Student: The target is a bacterial corrinoid adenosyltransferase.

Target sequence: MSRLYTGTGDGGQTSLLVGGRISKADPRVESYGTVDELNVAIGLARVQAAQSIPPSKQRDAMLETLNSIQDALIRLAADLASGGKGPVSLCEQDVSAIEGEIDSITAELPALSNFLLPGVTSSEITFHQCRVVCRRAERRVAALPDNPPHHGLVYLNRLSDLMFTMARLSIQLEGASPRVWRPAPKTS

Starting binder: DRRERRREIRESLEENAEAVVYLVLELHAQGFSNEEILREVVRRFPGLDGDPETLDIAYESYYKLV

The predicted pose of the binder on its target:
Amino acid sequence: MSRLYTGTGDGGQTSLLVGGRISKADPRVESYGTVDELNVAIGLARVQAAQSIPPSKQRDAMLETLNSIQDALIRLAADLASGGKGPVSLCEQDVSAIEGEIDSITAELPALSNFLLPGVTSSEITFHQCRVVCRRAERRVAALPDNPPHHGLVYLNRLSDLMFTMARLSIQLEGASPRVWRPAPKTS
Amino acid sequence: DRRERRREIRESLEENAEAVVYLVLELHAQGFSNEEILREVVRRFPGLDGDPETLDIAYESYYKLV
């Protein structure tokens, strides 16, 4: 009996690993997949902000910033997917723009005097979802084994700060009050 | 100028940020006032000053750690 067919498939890995295919659990796939997930979360926050926050110059500026973030996240995901060899990337100016937005919005907010509990308004909670997804995206990009894109990592780090700041701004623009964590009463 | 002050405080916190946040968390959870917490933070981390913005930044920084 011939055994010709038993030898060609015995590796079992040709359909799984051999021939240049990449596992979906590959850190690179996780990195740009999570950046894509973040972009979707930003889109949801943008829709909620447009519906829930009363019209104002600050709301319109927030929506424009969210548009710019989605542009940056498309470029970052493409950069990650190409292994840094494609035509687009993030630069220092993308980071500086985020930092400027954080500072501008923070100037309009009162000082924190408590830890905050998320979940005051629908717009605010979607910004918190963006914040935590962004932190996971940062971890996935940081896990890349060689030369993670520097400006991409810094951008994601700053973007999570901006999402926290926008969540706070959303509460203020809607005329609501933040929820604070109440510690157990001190007995002495 | 608040922006500049906050940047200086963040720089002063840089290497101690995690420790300061956990101290603030511990004392806040025990019900100490912000004034009492700030005093203890400055006592344990003498490179920080008693600017109330220090606690604002510490409360904010919790969300960067978790």

Tutor: Every structure and binding outcome here is computed, not measured.

Student: Is the first mutant, Phe32Trp with Val66Ile, enhancing, neutral or detrimental?

Tutor: Neutral, by prediction, so the start remains the running best. Loop residue 32 rests against the target's Lys186 with either ring. Residue 66 hydrogen-bonds to the target's Arg135 through its backbone, which isoleucine offers just as valine does.

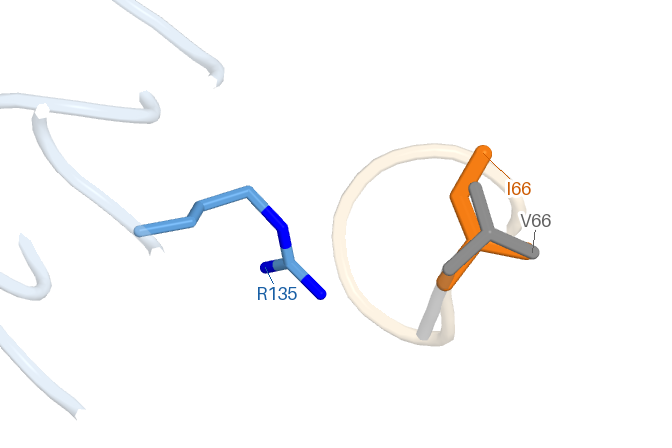
Val66Ile beside target Arg135, with the old side chain gray, the new one orange and target residues blue. In every panel, a dashed line is a polar contact in that particular model; the discussion ignores those that don't recur across predictions.

Student: Would Gln30Glu be a step backward?

Tutor: More like standing still, in the model, and it isn't kept. This helix 2 residue only grazes the target's Lys186, and glutamate also brushes Ala184, but no salt bridge forms. Elsewhere, binder Asp56 gains packing on target Leu112, while binder Arg3 loses its salt bridge to target Asp103.

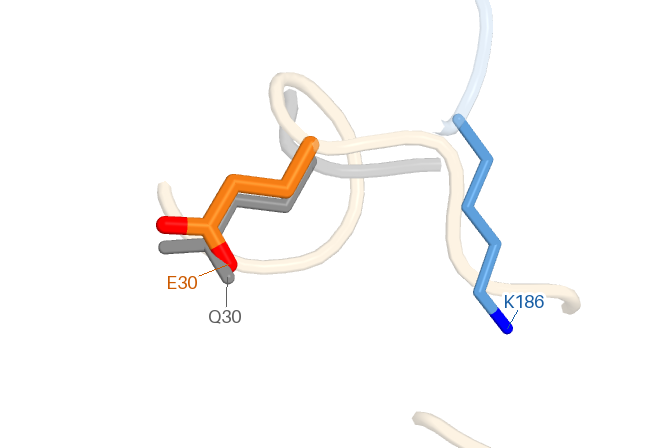
Gln30Glu near target Lys186.

Student: How would Arg2Glu, Arg3Lys and Ala29Ile change the interaction?

Tutor: They are predicted to weaken it, so they are dropped. In helix 1, Arg2 hydrogen-bonds to the backbone of the target's Thr106 and Leu109, and Arg3 pairs with its Asp103. In helix 2, Ala29 sits against target Trp181. The mutant has no reliable placement. Glutamate cannot donate arginine's hydrogen bonds, and isoleucine might crowd the tryptophan, but the causes can't be separated.

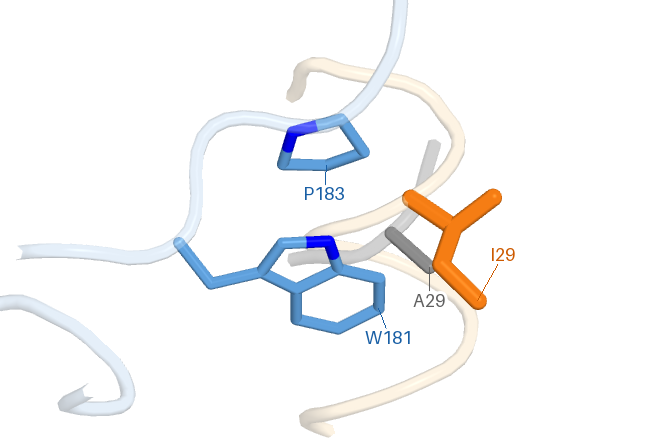
Ala29Ile beside target Trp181 and Pro183.

Student: How would you classify Glu60Ala?

Tutor: Enhancing, as computed, and it becomes the running best. This helix 4 position lies against the target's Phe164 before and after. A methyl group probably suits that nonpolar ring better than a carboxylate, which prefers water. The gain comes despite lost hydrogen bonds from binder Arg2 to target Leu109 and binder Val66 to target Arg135.

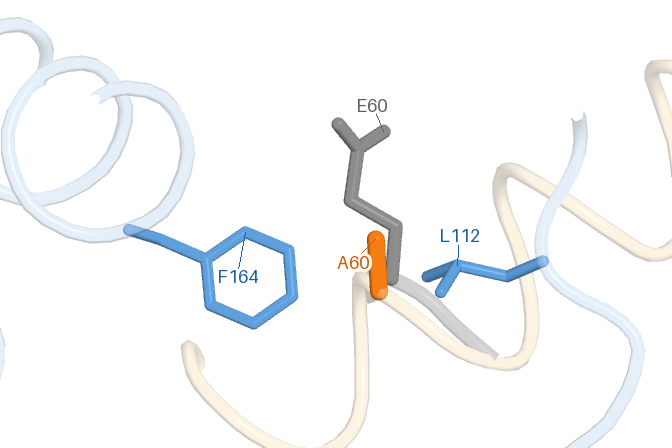
Glu60Ala with target Leu112 and Phe164.

Student: Does Leu25Phe set the binder back?

Tutor: No, predicted binding stays about level, and the running best stands. Either side chain reaches from helix 2 to the target's aromatic Phe115 and Trp181. Binder Arg2 regains its bond to target Leu109, but neighboring Val24 loses touch with Phe115.

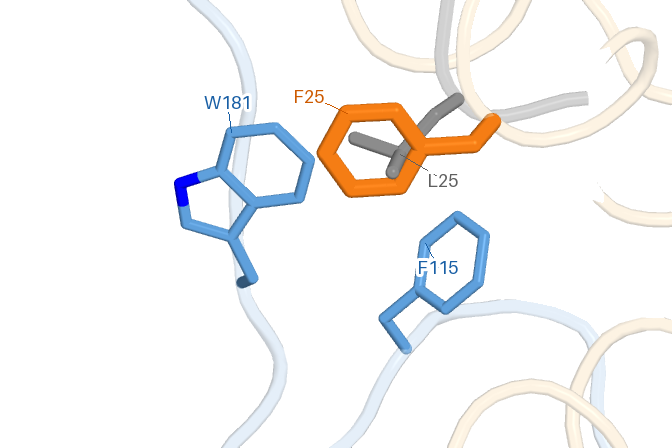
Leu25Phe against target Phe115 and Trp181.

Student: What would Asn34Ser with Tyr63Lys do to the interaction?

Tutor: Weaken it greatly, the prediction says, so neither stays. Asn34, in helix 3, hydrogen-bonds to the backbone of target Ser113. Tyr63, in helix 4, lies against the target's Leu116, Arg131 and Phe164 and hydrogen-bonds to the Leu116 backbone. No dependable complex emerges for the mutant. Lysine lacks the ring and would bring positive charge near Arg131, though the serine may contribute too.

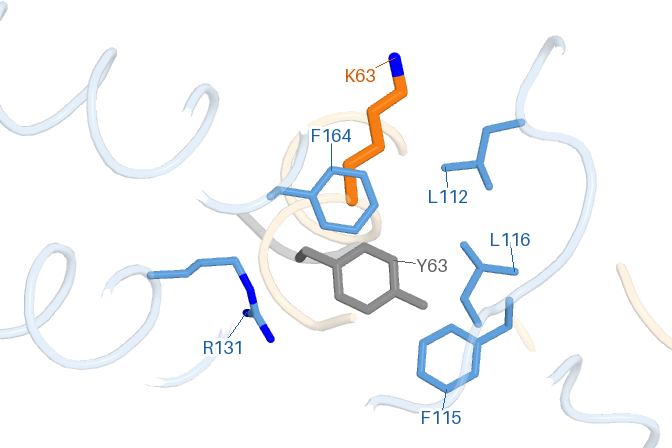
Tyr63Lys among target Leu112, Phe115, Leu116, Arg131 and Phe164.

Student: Where do Gly31Glu and Asn34Thr fall: enhancing, neutral or detrimental?

Tutor: Neutral in the model, and not adopted. Loop residue 31 gives up a faint contact with target Lys186. Threonine merely brushes target Ser113, losing asparagine's hydrogen bond. That bond looks dispensable, which casts more suspicion on Tyr63Lys in the previous mutant.

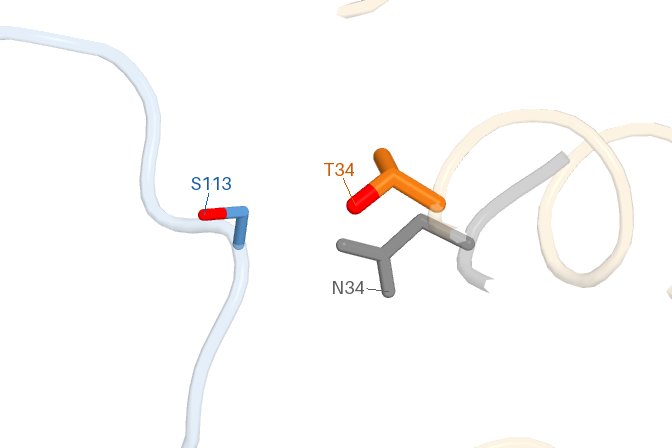
Asn34Thr beside target Ser113.

Student: Would Leu25Phe with Asp56Ser be a step backward?

Tutor: No, a predicted step forward, and both enter the running best. Phe25 behaves as it did alone. In helix 4, Ser56 keeps aspartate's contact with target Ala111 and its hydrogen bond to the Leu112 backbone, and now nestles against Leu112 too. Since Leu25Phe alone was neutral, serine probably makes the difference, perhaps because a small, uncharged donor fits this loop better.

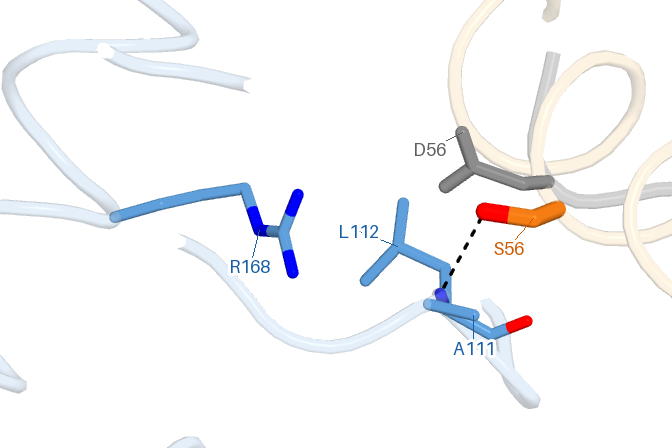
Asp56Ser with target Ala111, Leu112 and Arg168.

Student: How would Arg3Ile and Arg39Ala affect binding?

Tutor: They are expected to strengthen it, and both carry forward. Arg3 now touches only the target's Asp103, whereas isoleucine spreads across Asp103, Thr106 and Ala107. A branched nonpolar side chain plausibly suits the methyl groups on that helix. Residue 39, in helix 3, makes no lasting target contact either way, though its share isn't isolated.

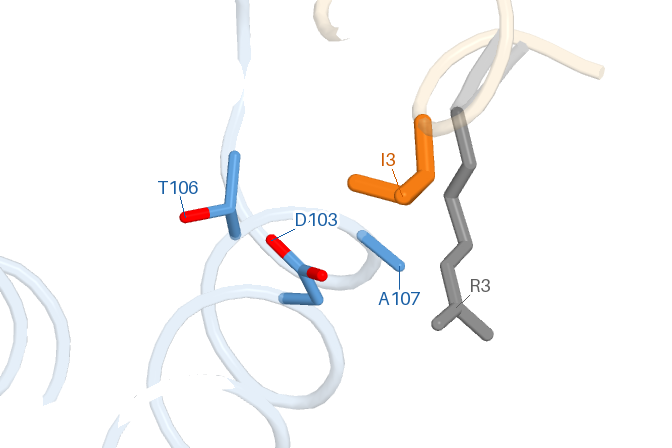
Arg3Ile against target Asp103, Thr106 and Ala107.

Student: Which category does Leu65Val belong in?

Tutor: Neutral, as modelled, so it is left out. Both side chains only skim the target's Arg135 from the end of helix 4. Binder Arg10 gains a salt bridge to target Asp103 and binder Lys64 a hydrogen bond to target Asn157, while binder Ile3 slips off target Thr106.

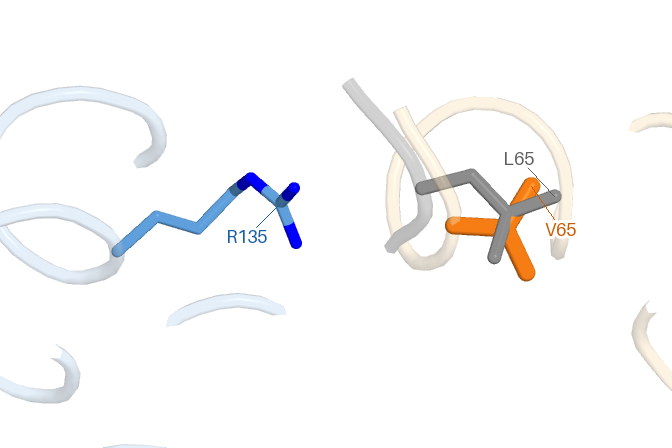
Leu65Val near target Arg135.

Student: Would Arg44Gln lose ground?

Tutor: No, predicted binding holds steady, and the running best is unchanged. Neither residue engages the target from this spot in helix 3, so the charge seems to matter little.

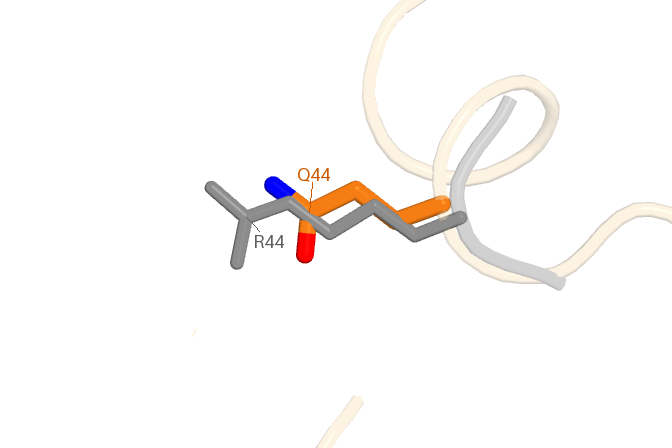
Arg44Gln, with no target residue close enough to draw.

Student: How would Phe25Leu with Glu53Asp alter the interaction?

Tutor: They would weaken it, by prediction, and are discarded. Leu25 still meets the target's Phe115 and Trp181, and residue 53, in helix 4, still just brushes its Ala111. Binder His28 gains a hydrogen bond to target Asn114, but binder Arg2 and Ile3 both let go of target Thr106. That loss may matter, though the local contacts don't reveal which swap causes it.

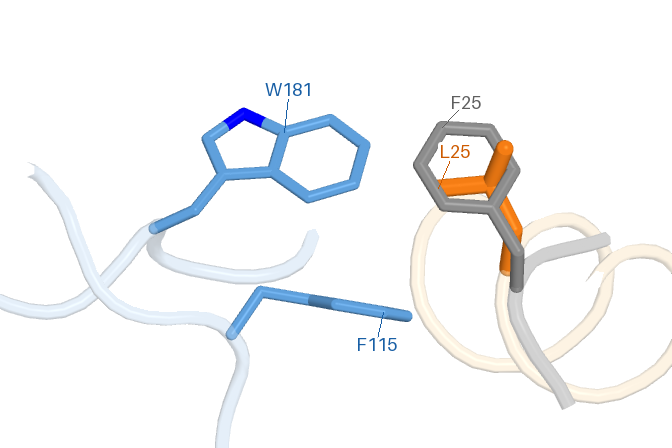
Phe25Leu against target Phe115 and Trp181.

Student: Classify Phe25Asn, Tyr59Ala and Lys64Met together.

Tutor: Strongly detrimental in the prediction, and none is kept. Phe25 covers the target's Phe115 and Trp181. In helix 4, Tyr59 lies along the target loop from Leu112 to Phe115, and Lys64 forms a salt bridge with target Asp161. The mutant finds no convincing position. Removing both rings and the charge could each cost something, so no single swap takes the blame.

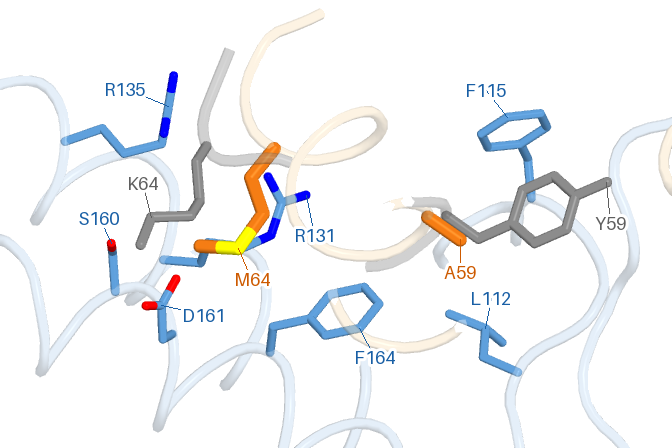
Lys64Met and Tyr59Ala with target residues including Leu112, Phe115, Asp161 and Phe164.

Student: Are Arg6Ile, Arg44Gln and Leu65Val a step backward?

Tutor: No, a computed step forward, and all three join the running best. In helix 1, Arg6 leans on target Thr106, which isoleucine hardly reaches. Gln44 stays clear of the target, and Val65 still skims its Arg135. Those two swaps were each neutral alone, which points to Arg6Ile or the combination. The contacts don't explain it: binder Arg10 pairs with target Asp103, but it also did with Leu65Val alone.

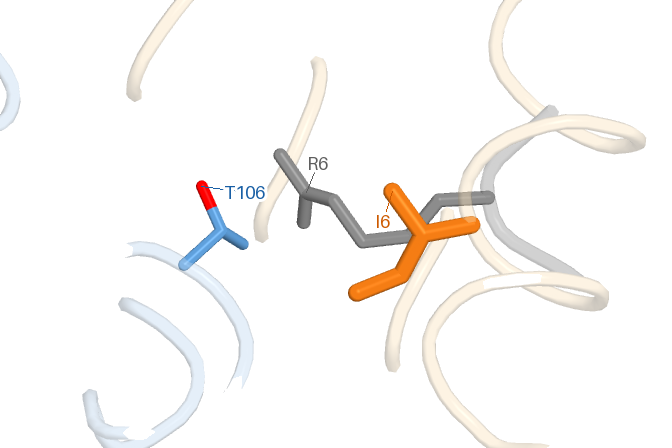
Arg6Ile beside target Thr106.

Student: What would Arg2Gly and Tyr63Val do to binding?

Tutor: They are predicted to weaken it sharply, and neither is retained. Glycine loses Arg2's hydrogen bonds to the target's Thr106 and Leu109. Val63 still touches the target's Arg131 and Phe164, but loses both packing and the hydrogen bond at Leu116, presumably lacking tyrosine's reach and hydroxyl. Binder Ile3 also leaves target Thr106, and binder Val66 loses a backbone bond to target Arg135.

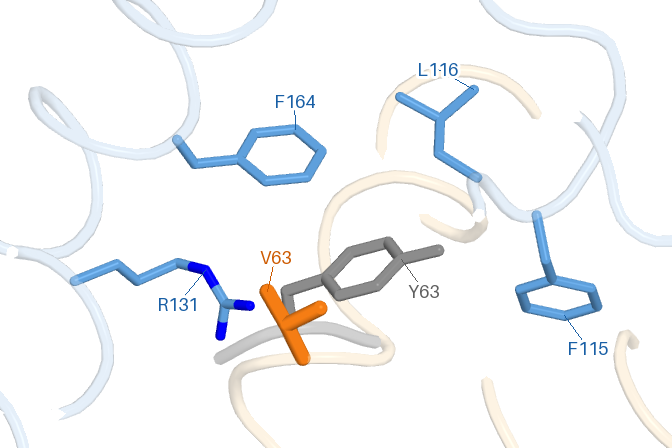
Tyr63Val with target Phe115, Leu116, Arg131 and Phe164.

Student: And Arg2Val with Tyr63Met: enhancing, neutral or detrimental?

Tutor: Heavily detrimental, as modelled, so the running best stays. This mutant has no trustworthy docked arrangement. Neither new side chain can donate the hydrogen bonds that Arg2 and Tyr63 make to the target backbone. Methionine is longer than valine, so nonpolar reach at 63 seems insufficient, at least with Arg2 also gone.

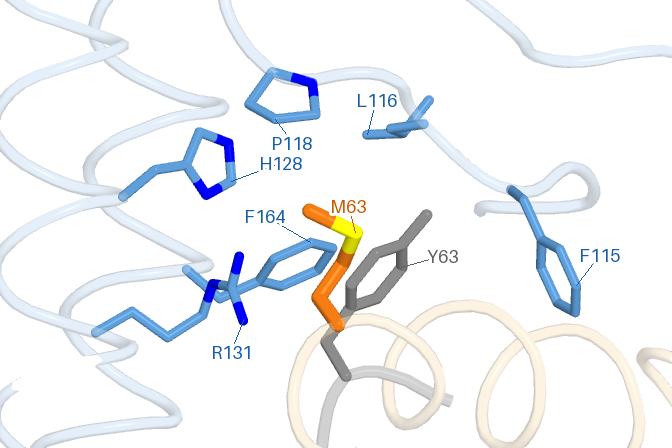
Tyr63Met among target Phe115, Leu116, Pro118, His128, Arg131 and Phe164.

Student: Would Glu4Ala, Glu18Arg and Phe32Ile move the binder backward?

Tutor: No, forward, according to the prediction, and all are kept. Residues 4 and 18, in helices 1 and 2, have no stable target contact before or after, and Ile32 gives up phenylalanine's light touch on target Lys186. The binder becomes less negative, but the contacts don't account for the gain.

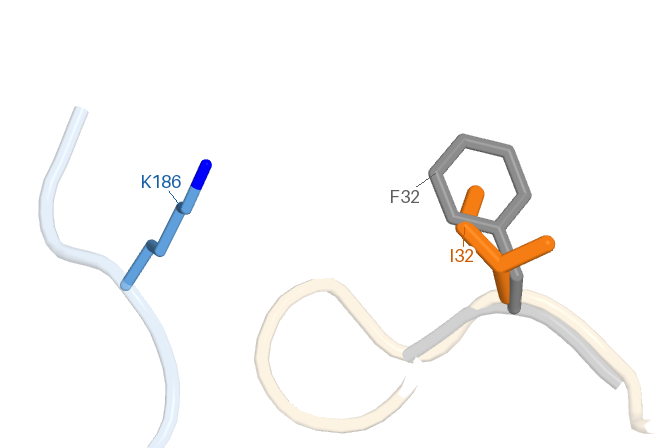
Phe32Ile near target Lys186.

Student: Which design is best overall?

Tutor: That last mutant, with a confidently modelled interface and far better predicted binding than the start.

Its sequence: DRIARIREIRESLEENARAVVYLVFELHAQGISNEEILAEVVRQFPGLDGDPETLSIAYASYYKVV

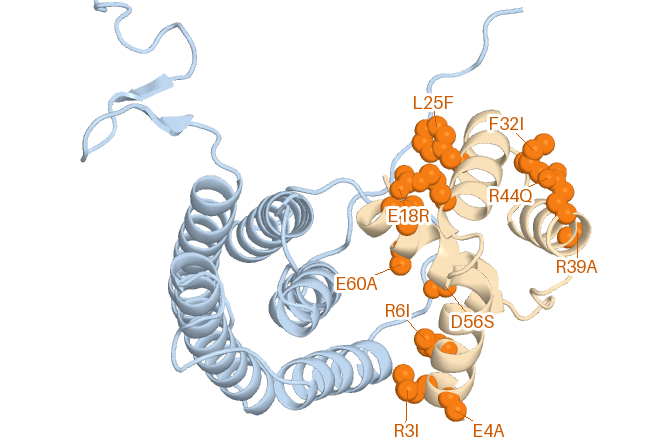
The final complex, with the target pale blue, the binder pale orange and side chains that differ from the start as orange spheres.

Student: So what does this target want from a binder?

Tutor: The predictions favor a largely nonpolar, aromatic surface around the target's Phe115 and Trp181, supplied by the binder's Val24, Phe25, His28, Ala29, Tyr59 and Tyr62. They favor tyrosine at binder position 63, lying against the target's Arg131 and Phe164 while hydrogen-bonding to its Leu116 backbone. Nearby, small uncharged residues do well: Ala60 against target Phe164 and, probably, Ser56 at target Leu112.

On helix 1, they favor Arg2 bonding to the target backbone and Ile3 lying across target Thr106 and Ala107. Positive side chains meet the target's acids, with Arg7 and Arg10 at Asp103 and Lys64 at Asp161.

They disfavor acids at binder positions 60 and probably 56, and mutants that strip away Arg2, Tyr63, or the Phe25, Tyr59 and Lys64 group, although those losses only ever come bundled with other swaps. Binder positions 30, 31, 32, 44, 65 and 66 appear tolerant of the substitutions tried.